The target is protein FlhE from Erwiniaceae, and the starting design is a helical minibinder of 91 residues. Every structure and binding outcome here is a computational prediction, not a measurement.

Target sequence: MWRWLTLCLLFALTSGEGRATMASASLSQPGQRLMQKGQWYSFHLGQLPKDYIGTIRSLSWQINSAVAWPKPPTIFLCLNQYCQRLDTVAGRSMRFAGLASRGEWQFKIQLPGYGAQQPPIPVLNINLTVNSHIENE

Starting binder sequence: SNFFSEERVIEAKKIFLKILEEIQENKEDYEELKRLFKEDDEEEFEELFLSIFKDFLKENGLGDYSKEEKVELFVLVYEMFVTYLEVALAN

This is the structural model for those sequences.
């Protein structure tokens, strides 16, 4: 992990000489009420703006709930068909590093257990920020 | 935490995306992998995927990897494919 951050820092320090650009873009999706345990809830965030498409360096996310999570949910983040399980409802990851950021971003969330979730969990929104290296040609 | 080199992991991601596309185009293999996954037949599933992986490396001119490198790539690509199926078969 810190090796990639070190490489990004060294690359950034030389960027004025090499024309490398780091850019951030964010996607957000309105939330849902999570009412059933064991059910998968899909949050389709869409695509990044074309000007922000590049080689992924890192990303961060936040799944905002109006209430505390009674148990940790199962969370997947996908870029197209490349998926990673996330351990937390908010955090940072370098596990997408090296992929092109073009494509469809999606979260899938499942509450543990079976039956009705009482009370329902009101997800207010989901935010994703993608930090990429952009080639200016 | 990453037990493999950064370069190996990035390479595995690229291989995964290519091999997934080929598997999805081969209905017999894809349907069988899904069946074995749903039935929790891990041994048969891994055996089939390993066969597909070996064929993929040969057919795409990627046979120059050392035995150790092939094992590392397989472990990474296998985990990525299992994760893909977990998501794809989620309802």
């Amino acid at each position: 992990m810190w090796r990639w951050l070190t490489l990004c820092l060294l690359f950034a320090l030389t960027s004025g000489e090499g024309r490398a650009t780091m850019a951030s873009a964010s996607l957000s999706q309105p939330g849902q009420r999570l009412m059933q345990k064991g059910q998968w809830y899909s949050f389709h965030l869409g695509q990044l703006p074309k000007d922000y498409i590049g080689t992924i360096r890192s990303l961060s996310w936040q799944i905002n709930s109006a209430v505390a999570w009674p148990k940790p949910p199962t969370i997947f983040l996908c870029l197209n068909q490349y998926c990673q399980r996330l351990d937390t409802v908010a955090g940072r990851s370098m596990r997408f590093a090296g992929l092109a950021s073009r494509g469809e971003w999606q979260f899938k969330i499942q509450l543990p257990g079976y039956g009705a979730q009482q009370p329902p969990i009101p997800v207010l929104n989901i935010n994703l920020t993608v930090n990429s290296h952009i080639e200016n040609e | 935490s990453n037990f493999f080199s950064e370069e190996r992991v990035i390479e595995a991601k690229k291989i995964f995306l290519k091999i997934l596309e080929e598997i999805q185009e081969n209905k017999e293999d894809y349907e069988e992998l899904k069946r074995l996954f749903k039935e929790d037949d891990e041994e048969e599933f891994e055996e089939l995927f390993l066969s597909i992986f070996k064929d993929f490396l040969k057919e795409n001119g990627l046979g120059d990897y050392s035995k150790e490198e092939k094992v590392e790539l397989f472990v990474l690509v296998y985990e990525m494919f299992v994760t893909y199926l977990e998501v794809a078969l989620a309802n």

The binder meets the target mainly through helices 1 and 4. On helix 1, Ile10 rests on target Gly98, while Lys13 lies against target Tyr82 and Leu99 and hydrogen bonds to the backbone of Arg95 and Ala97. Binder Phe16 also touches Tyr82, and binder Leu20 and Gln24 meet target Gln81, the latter through a hydrogen bond.

On helix 4, Met80 lies against target Tyr82 and Tyr84 against target Gln81. Binder Thr83, Glu86 and Val87 cover a strand surface formed by target Phe76, Cys78 and Cys83, and Val87 makes a backbone hydrogen bond with target Lys108. Just beyond the helix, binder Ala90 touches target Trp40.

## Variant 1: Glu6Gln

With Glu6Gln, predicted binding to the target drops. Glu6, on helix 1, has no stable contact with the target, yet the variant cannot be placed with confidence. The substitution removes a negative charge at nearly constant size, so an electrostatic effect is possible, but the contacts offer no explanation. Glu6 stays.

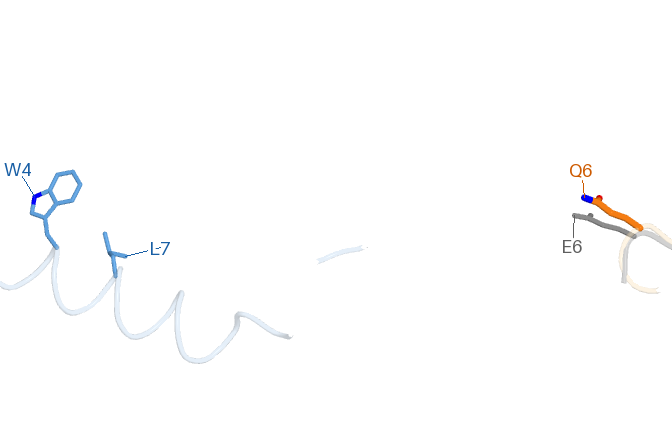
Glu6Gln is shown with target Trp4 and Leu7, with the old side chain gray, the new one orange and target residues blue. Throughout, dashed lines are the polar contacts of just the one model drawn; the text goes by what most predictions agree on, which may be fewer bonds.

## Variant 2: Thr83Val

Modelling Thr83Val suggests essentially unchanged binding. Valine replaces the threonine hydroxyl with a methyl group and sits against the same target residues, Phe76 and Cys83. This helix 4 position appears to contribute through shape, with little need for the hydroxyl. The starting design remains the running best.

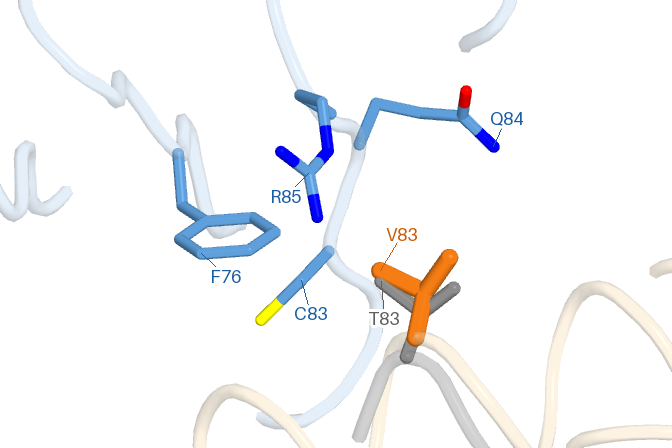
Thr83Val is shown with target Phe76, Cys83, Gln84 and Arg85.

## Variant 3: Glu86Asn

Once Glu86Asn is present, the binder's hold is expected to loosen sharply. Glu86 lies against target Phe76, whereas the asparagine variant has no reliable pose. Asparagine is shorter, uncharged and less suited to a helix, and any of these differences could matter. Glu86 is kept.

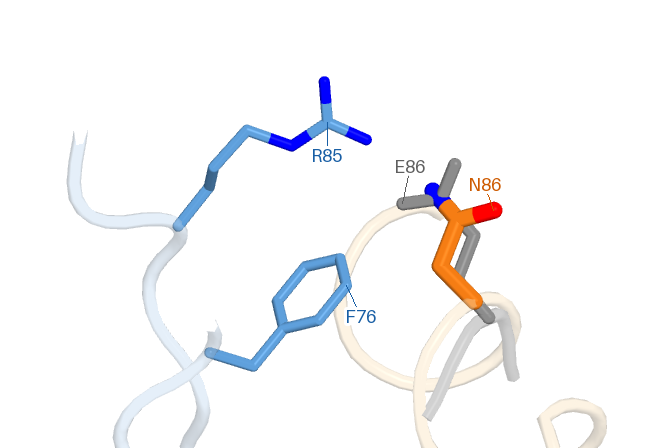
Glu86Asn is shown with target Phe76 and Arg85.

## Variant 4: Leu73Phe

Carrying Leu73Phe, the binder is predicted to bind better than the running best. Neither side chain at this helix 4 position makes a lasting contact with the target, so the interface does not account for the gain. The larger aromatic group may help the binder's own helices settle together. Phe73 is carried forward.

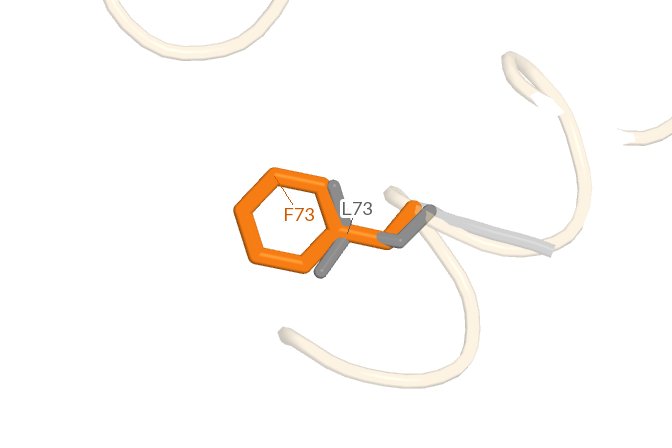
Leu73Phe is shown with no target residue near enough to draw.

## Variant 5: Ala90Ile

The binder with Ala90Ile should, by prediction, bind more avidly than the running best. In the loop after helix 4, alanine offers only a methyl group to target Trp40. Isoleucine keeps that contact and also reaches target Lys108. More hydrocarbon surface beside the tryptophan ring plausibly explains the improvement. Ile90 joins Phe73 in the running best.

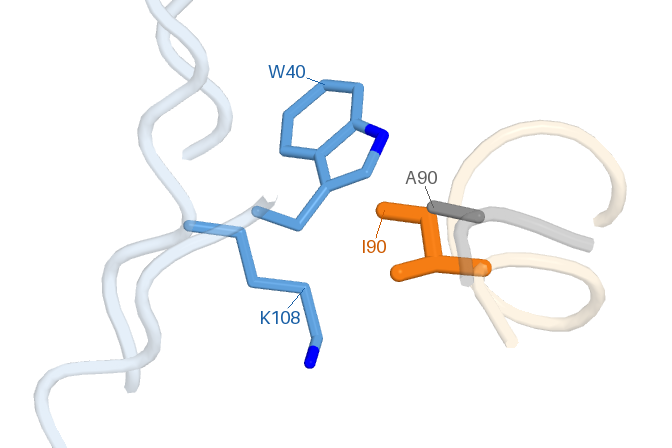
Ala90Ile is shown with target Trp40 and Lys108.

## Variant 6: Thr83Ile

With Thr83Ile, computed binding holds about steady. Isoleucine meets target Phe76 and Cys83 as threonine does, while binder Ile90 loses touch with target Lys108. Threonine, valine and isoleucine all branch at the beta carbon, and the site seems to accept that shape without rewarding extra hydrophobicity. Thr83 stays.

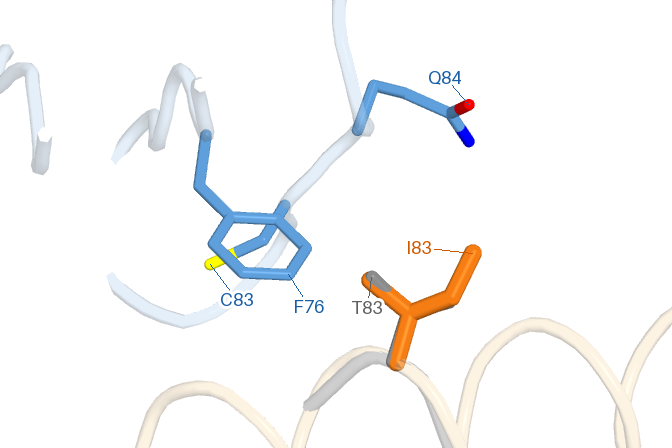
Thr83Ile is shown with target Phe76, Cys83 and Gln84.

## Variant 7: Leu20Ala

Modelling Leu20Ala suggests poorer binding. Alanine still touches target Gln81, but the surrounding contacts rearrange. Binder Phe16 now reaches Gln81, binder Leu17 meets both Gln81 and Tyr82, and binder Thr83 parts from target Phe76. Helix 1 may be closing into the space that leucine leaves, at some cost to the fit of helix 4. Leu20 is kept.

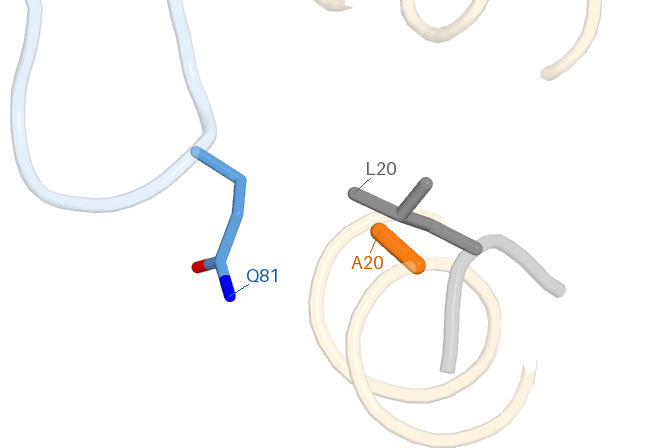
Leu20Ala is shown with target Gln81.

## Variant 8: Val87Ile

With Val87Ile in place, the predicted hold on the target weakens greatly. Val87 nestles among target Phe76, Cys78, Cys83 and Lys108, while the isoleucine variant finds no dependable pose. Only a methylene group is added, which suggests that this site has little spare room. Val87 stays.

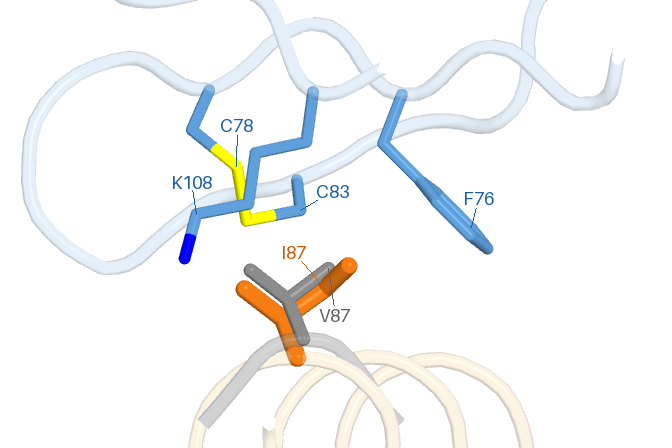
Val87Ile is shown with target Phe76, Cys78, Cys83 and Lys108.

## Variant 9: Met80Trp

Carrying Met80Trp, the binder is expected to bind worse than the running best. Tryptophan lies against target Tyr82, as methionine does, and gains no other partner. Although aromatic rings often pair well, a bulky, rigid indole may fit here less easily than a slender, flexible chain. The substitution is dropped.

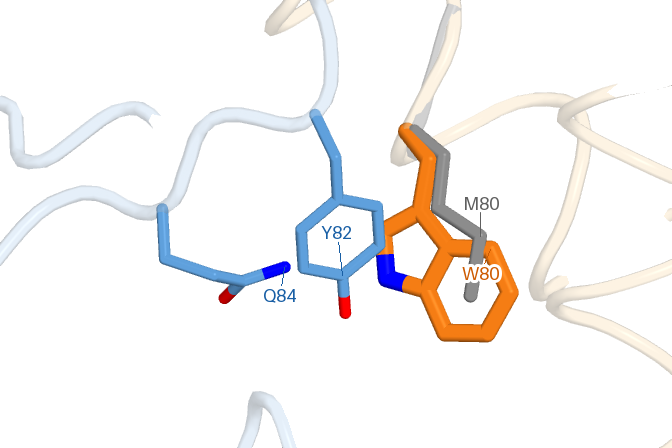
Met80Trp is shown with target Tyr82 and Gln84.

## Variant 10: Ile90Val

The binder with Ile90Val is predicted to bind far less avidly than the running best. Valine still touches target Trp40 but no longer reaches Lys108. The pose shifts, and binder Glu86 comes away from target Phe76. Size alone is an incomplete explanation, since the smaller alanine supports the original pose. Valine may bring the constraint of branching without the reach of isoleucine. Ile90 is retained.

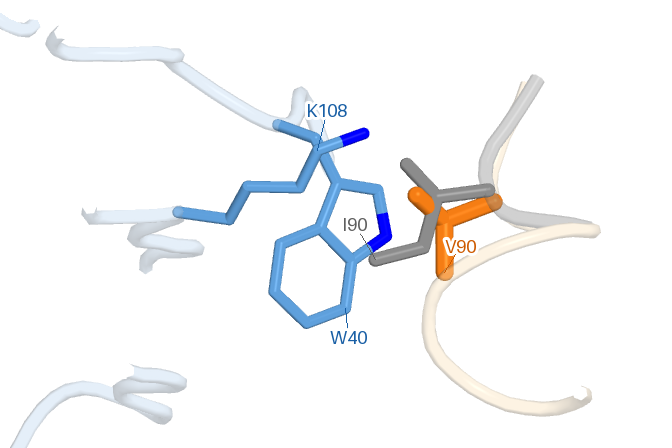
Ile90Val is shown with target Trp40 and Lys108, with the old binder laid onto the new pose.

## Variant 11: Met80Gln

With Met80Gln, predicted binding rises. Glutamine preserves the contact with target Tyr82 and adds hydrogen bonds to target Gln84 and the backbone of target Cys83. It is about as slender as methionine, but its amide can satisfy polar groups on the strand, which probably explains the gain.

Meanwhile, binder Gln24 loses its hydrogen bond to target Gln81, and binder Ile90 its contact with target Lys108, so neither interaction appears essential. The running best now carries Phe73, Gln80 and Ile90.

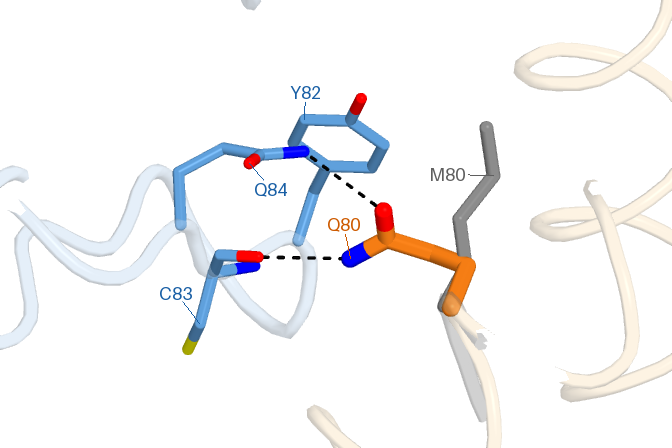
Met80Gln is shown with target Tyr82, Cys83 and Gln84.

## Variant 12: Val87Asn

Modelling Val87Asn suggests much poorer binding. Valine's snug contact with target Phe76, Cys78, Cys83 and Lys108 gives way to an uncertain pose. Asparagine is close to valine in size, but burying an amide against aromatic and sulfur-containing side chains would likely leave its hydrogen-bonding groups unsatisfied. Val87 is kept.

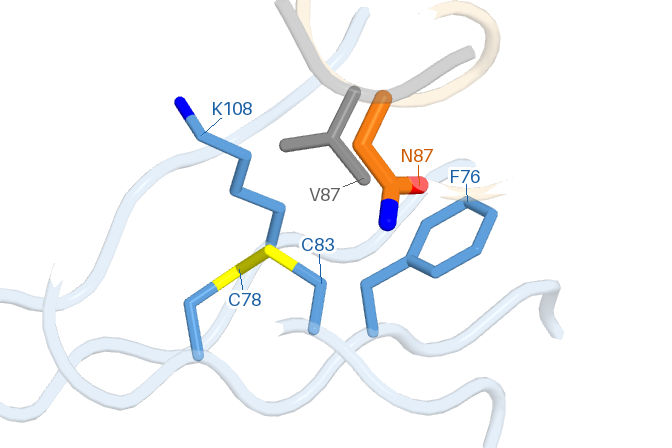
Val87Asn is shown with target Phe76, Cys78, Cys83 and Lys108, with the variant laid onto the earlier design's pose.

## Variant 13: Val87Phe

Given Val87Phe, the binder's hold is expected to loosen markedly. Phenylalanine keeps all of valine's partners and extends to target Gln106. Elsewhere, binder Gln24 and Tyr84 hydrogen bond to target Gln81, and binder Ile90 meets target Phe76. A broader set of contacts evidently need not mean a better fit. Taken with the isoleucine and asparagine results, this points to a site that prefers a small, nonpolar side chain. Val87 stays.

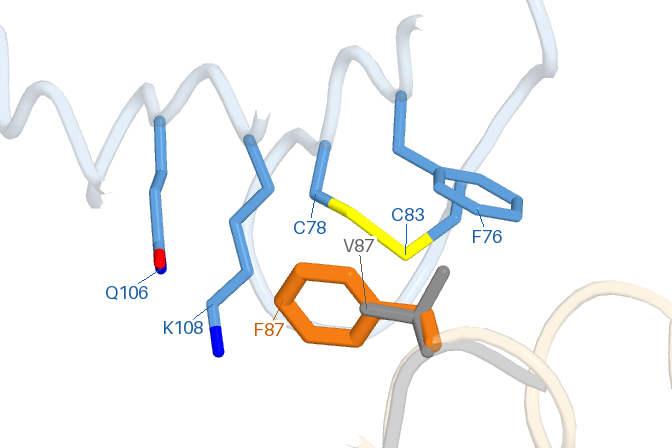
Val87Phe is shown with target Phe76, Cys78, Cys83, Gln106 and Lys108.

## Variant 14: Leu20Met

Carrying Leu20Met, the binder is predicted to bind far worse than the running best. Leucine sits firmly against target Gln81, whereas methionine only grazes it. The hydrogen bond from binder Gln24 to Gln81 returns but does not compensate. Since alanine also falls short, leucine's branched bulk seems to matter more than nonpolar character alone. Leu20 is retained.

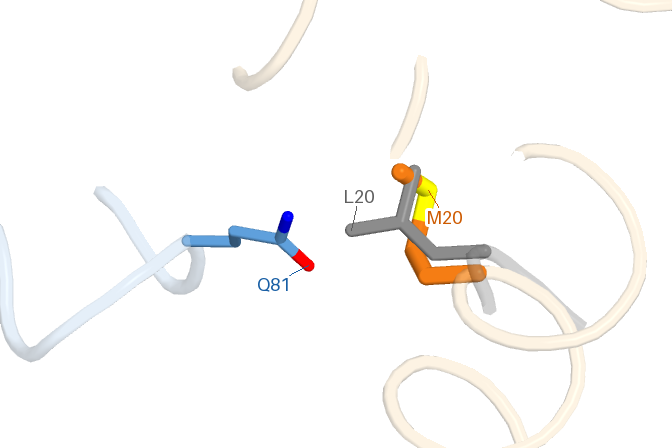
Leu20Met is shown with target Gln81.

## Variant 15: Tyr84Arg

The binder with Tyr84Arg should bind much less avidly than the running best, as modelled. Arginine keeps tyrosine's contact with target Gln81 and adds a hydrogen bond to it, as does binder Gln24. The new bonds apparently cannot offset replacing a flat ring with a flexible, charged chain, which is costly to shield from water. Tyr84 stays.

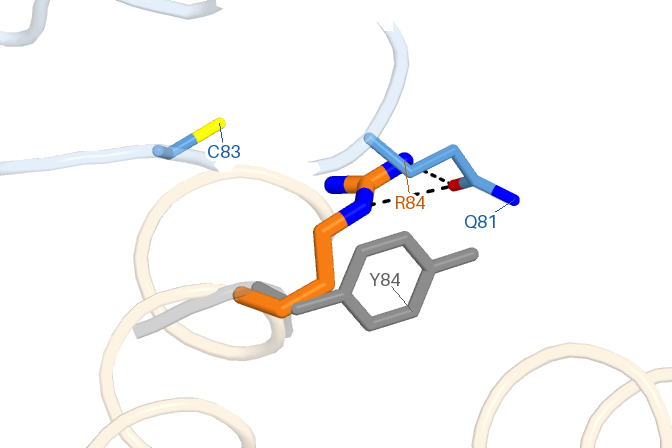
Tyr84Arg is shown with target Gln81 and Cys83.

## Variant 16: Tyr84Trp

With Tyr84Trp, computed binding falls. Tryptophan rests on target Gln81 just as tyrosine does, so the contacts do not reveal the cause. The loss is milder than with arginine, suggesting that an aromatic ring helps but that tyrosine's size or hydroxyl suits the position better. Tyr84 is kept.

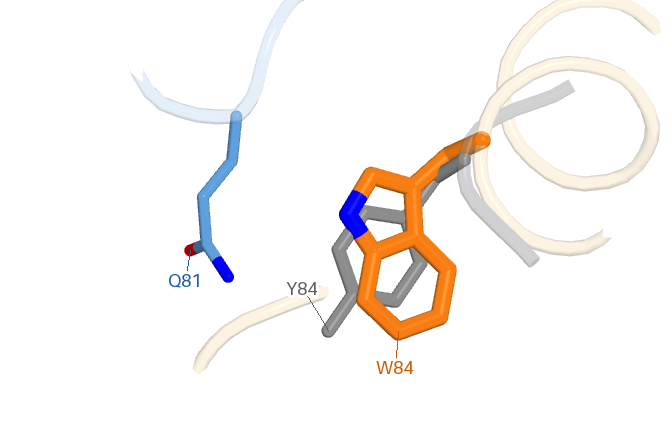
Tyr84Trp is shown with target Gln81.

## The resulting design

The overall best is variant 11, which combines Leu73Phe, Met80Gln and Ala90Ile. It is predicted to bind far better than the starting design, and its interface is modelled with confidence.

Final binder sequence: SNFFSEERVIEAKKIFLKILEEIQENKEDYEELKRLFKEDDEEEFEELFLSIFKDFLKENGLGDYSKEEKVEFFVLVYEQFVTYLEVALIN

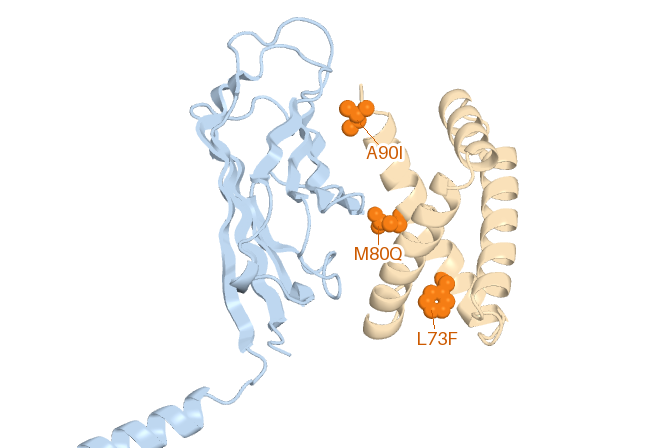
The whole final complex is shown with the target pale blue, the binder pale orange and the side chains that differ from the start as orange spheres.

## What this target wants

On helix 4, the predictions favor a compact, nonpolar Val87 against target Phe76, Cys78, Cys83 and Lys108. Binder position 83 is more forgiving, accepting threonine, valine or isoleucine. Position 80 does best with glutamine, which lies along target Tyr82 while hydrogen bonding to Gln84 and the Cys83 backbone. In the following loop, isoleucine is the preferred partner for target Trp40.

Target Gln81 is best flanked by binder Leu20 and Tyr84, where fit seems to count for more than added hydrogen bonds. Binder Ile10, Lys13 and Phe16 complete the interface along target Tyr82 and the loop from Arg95 to Leu99, though their substitution is untested. Binder Glu6, Phe73 and Glu86 are also favored, despite lacking steady target contacts in the final complex.

The predictions argue against larger or polar side chains at binder position 87, tryptophan at 80 or 84, arginine at 84, alanine or methionine at 20, valine at 90, and the neutral amides Gln6 and Asn86.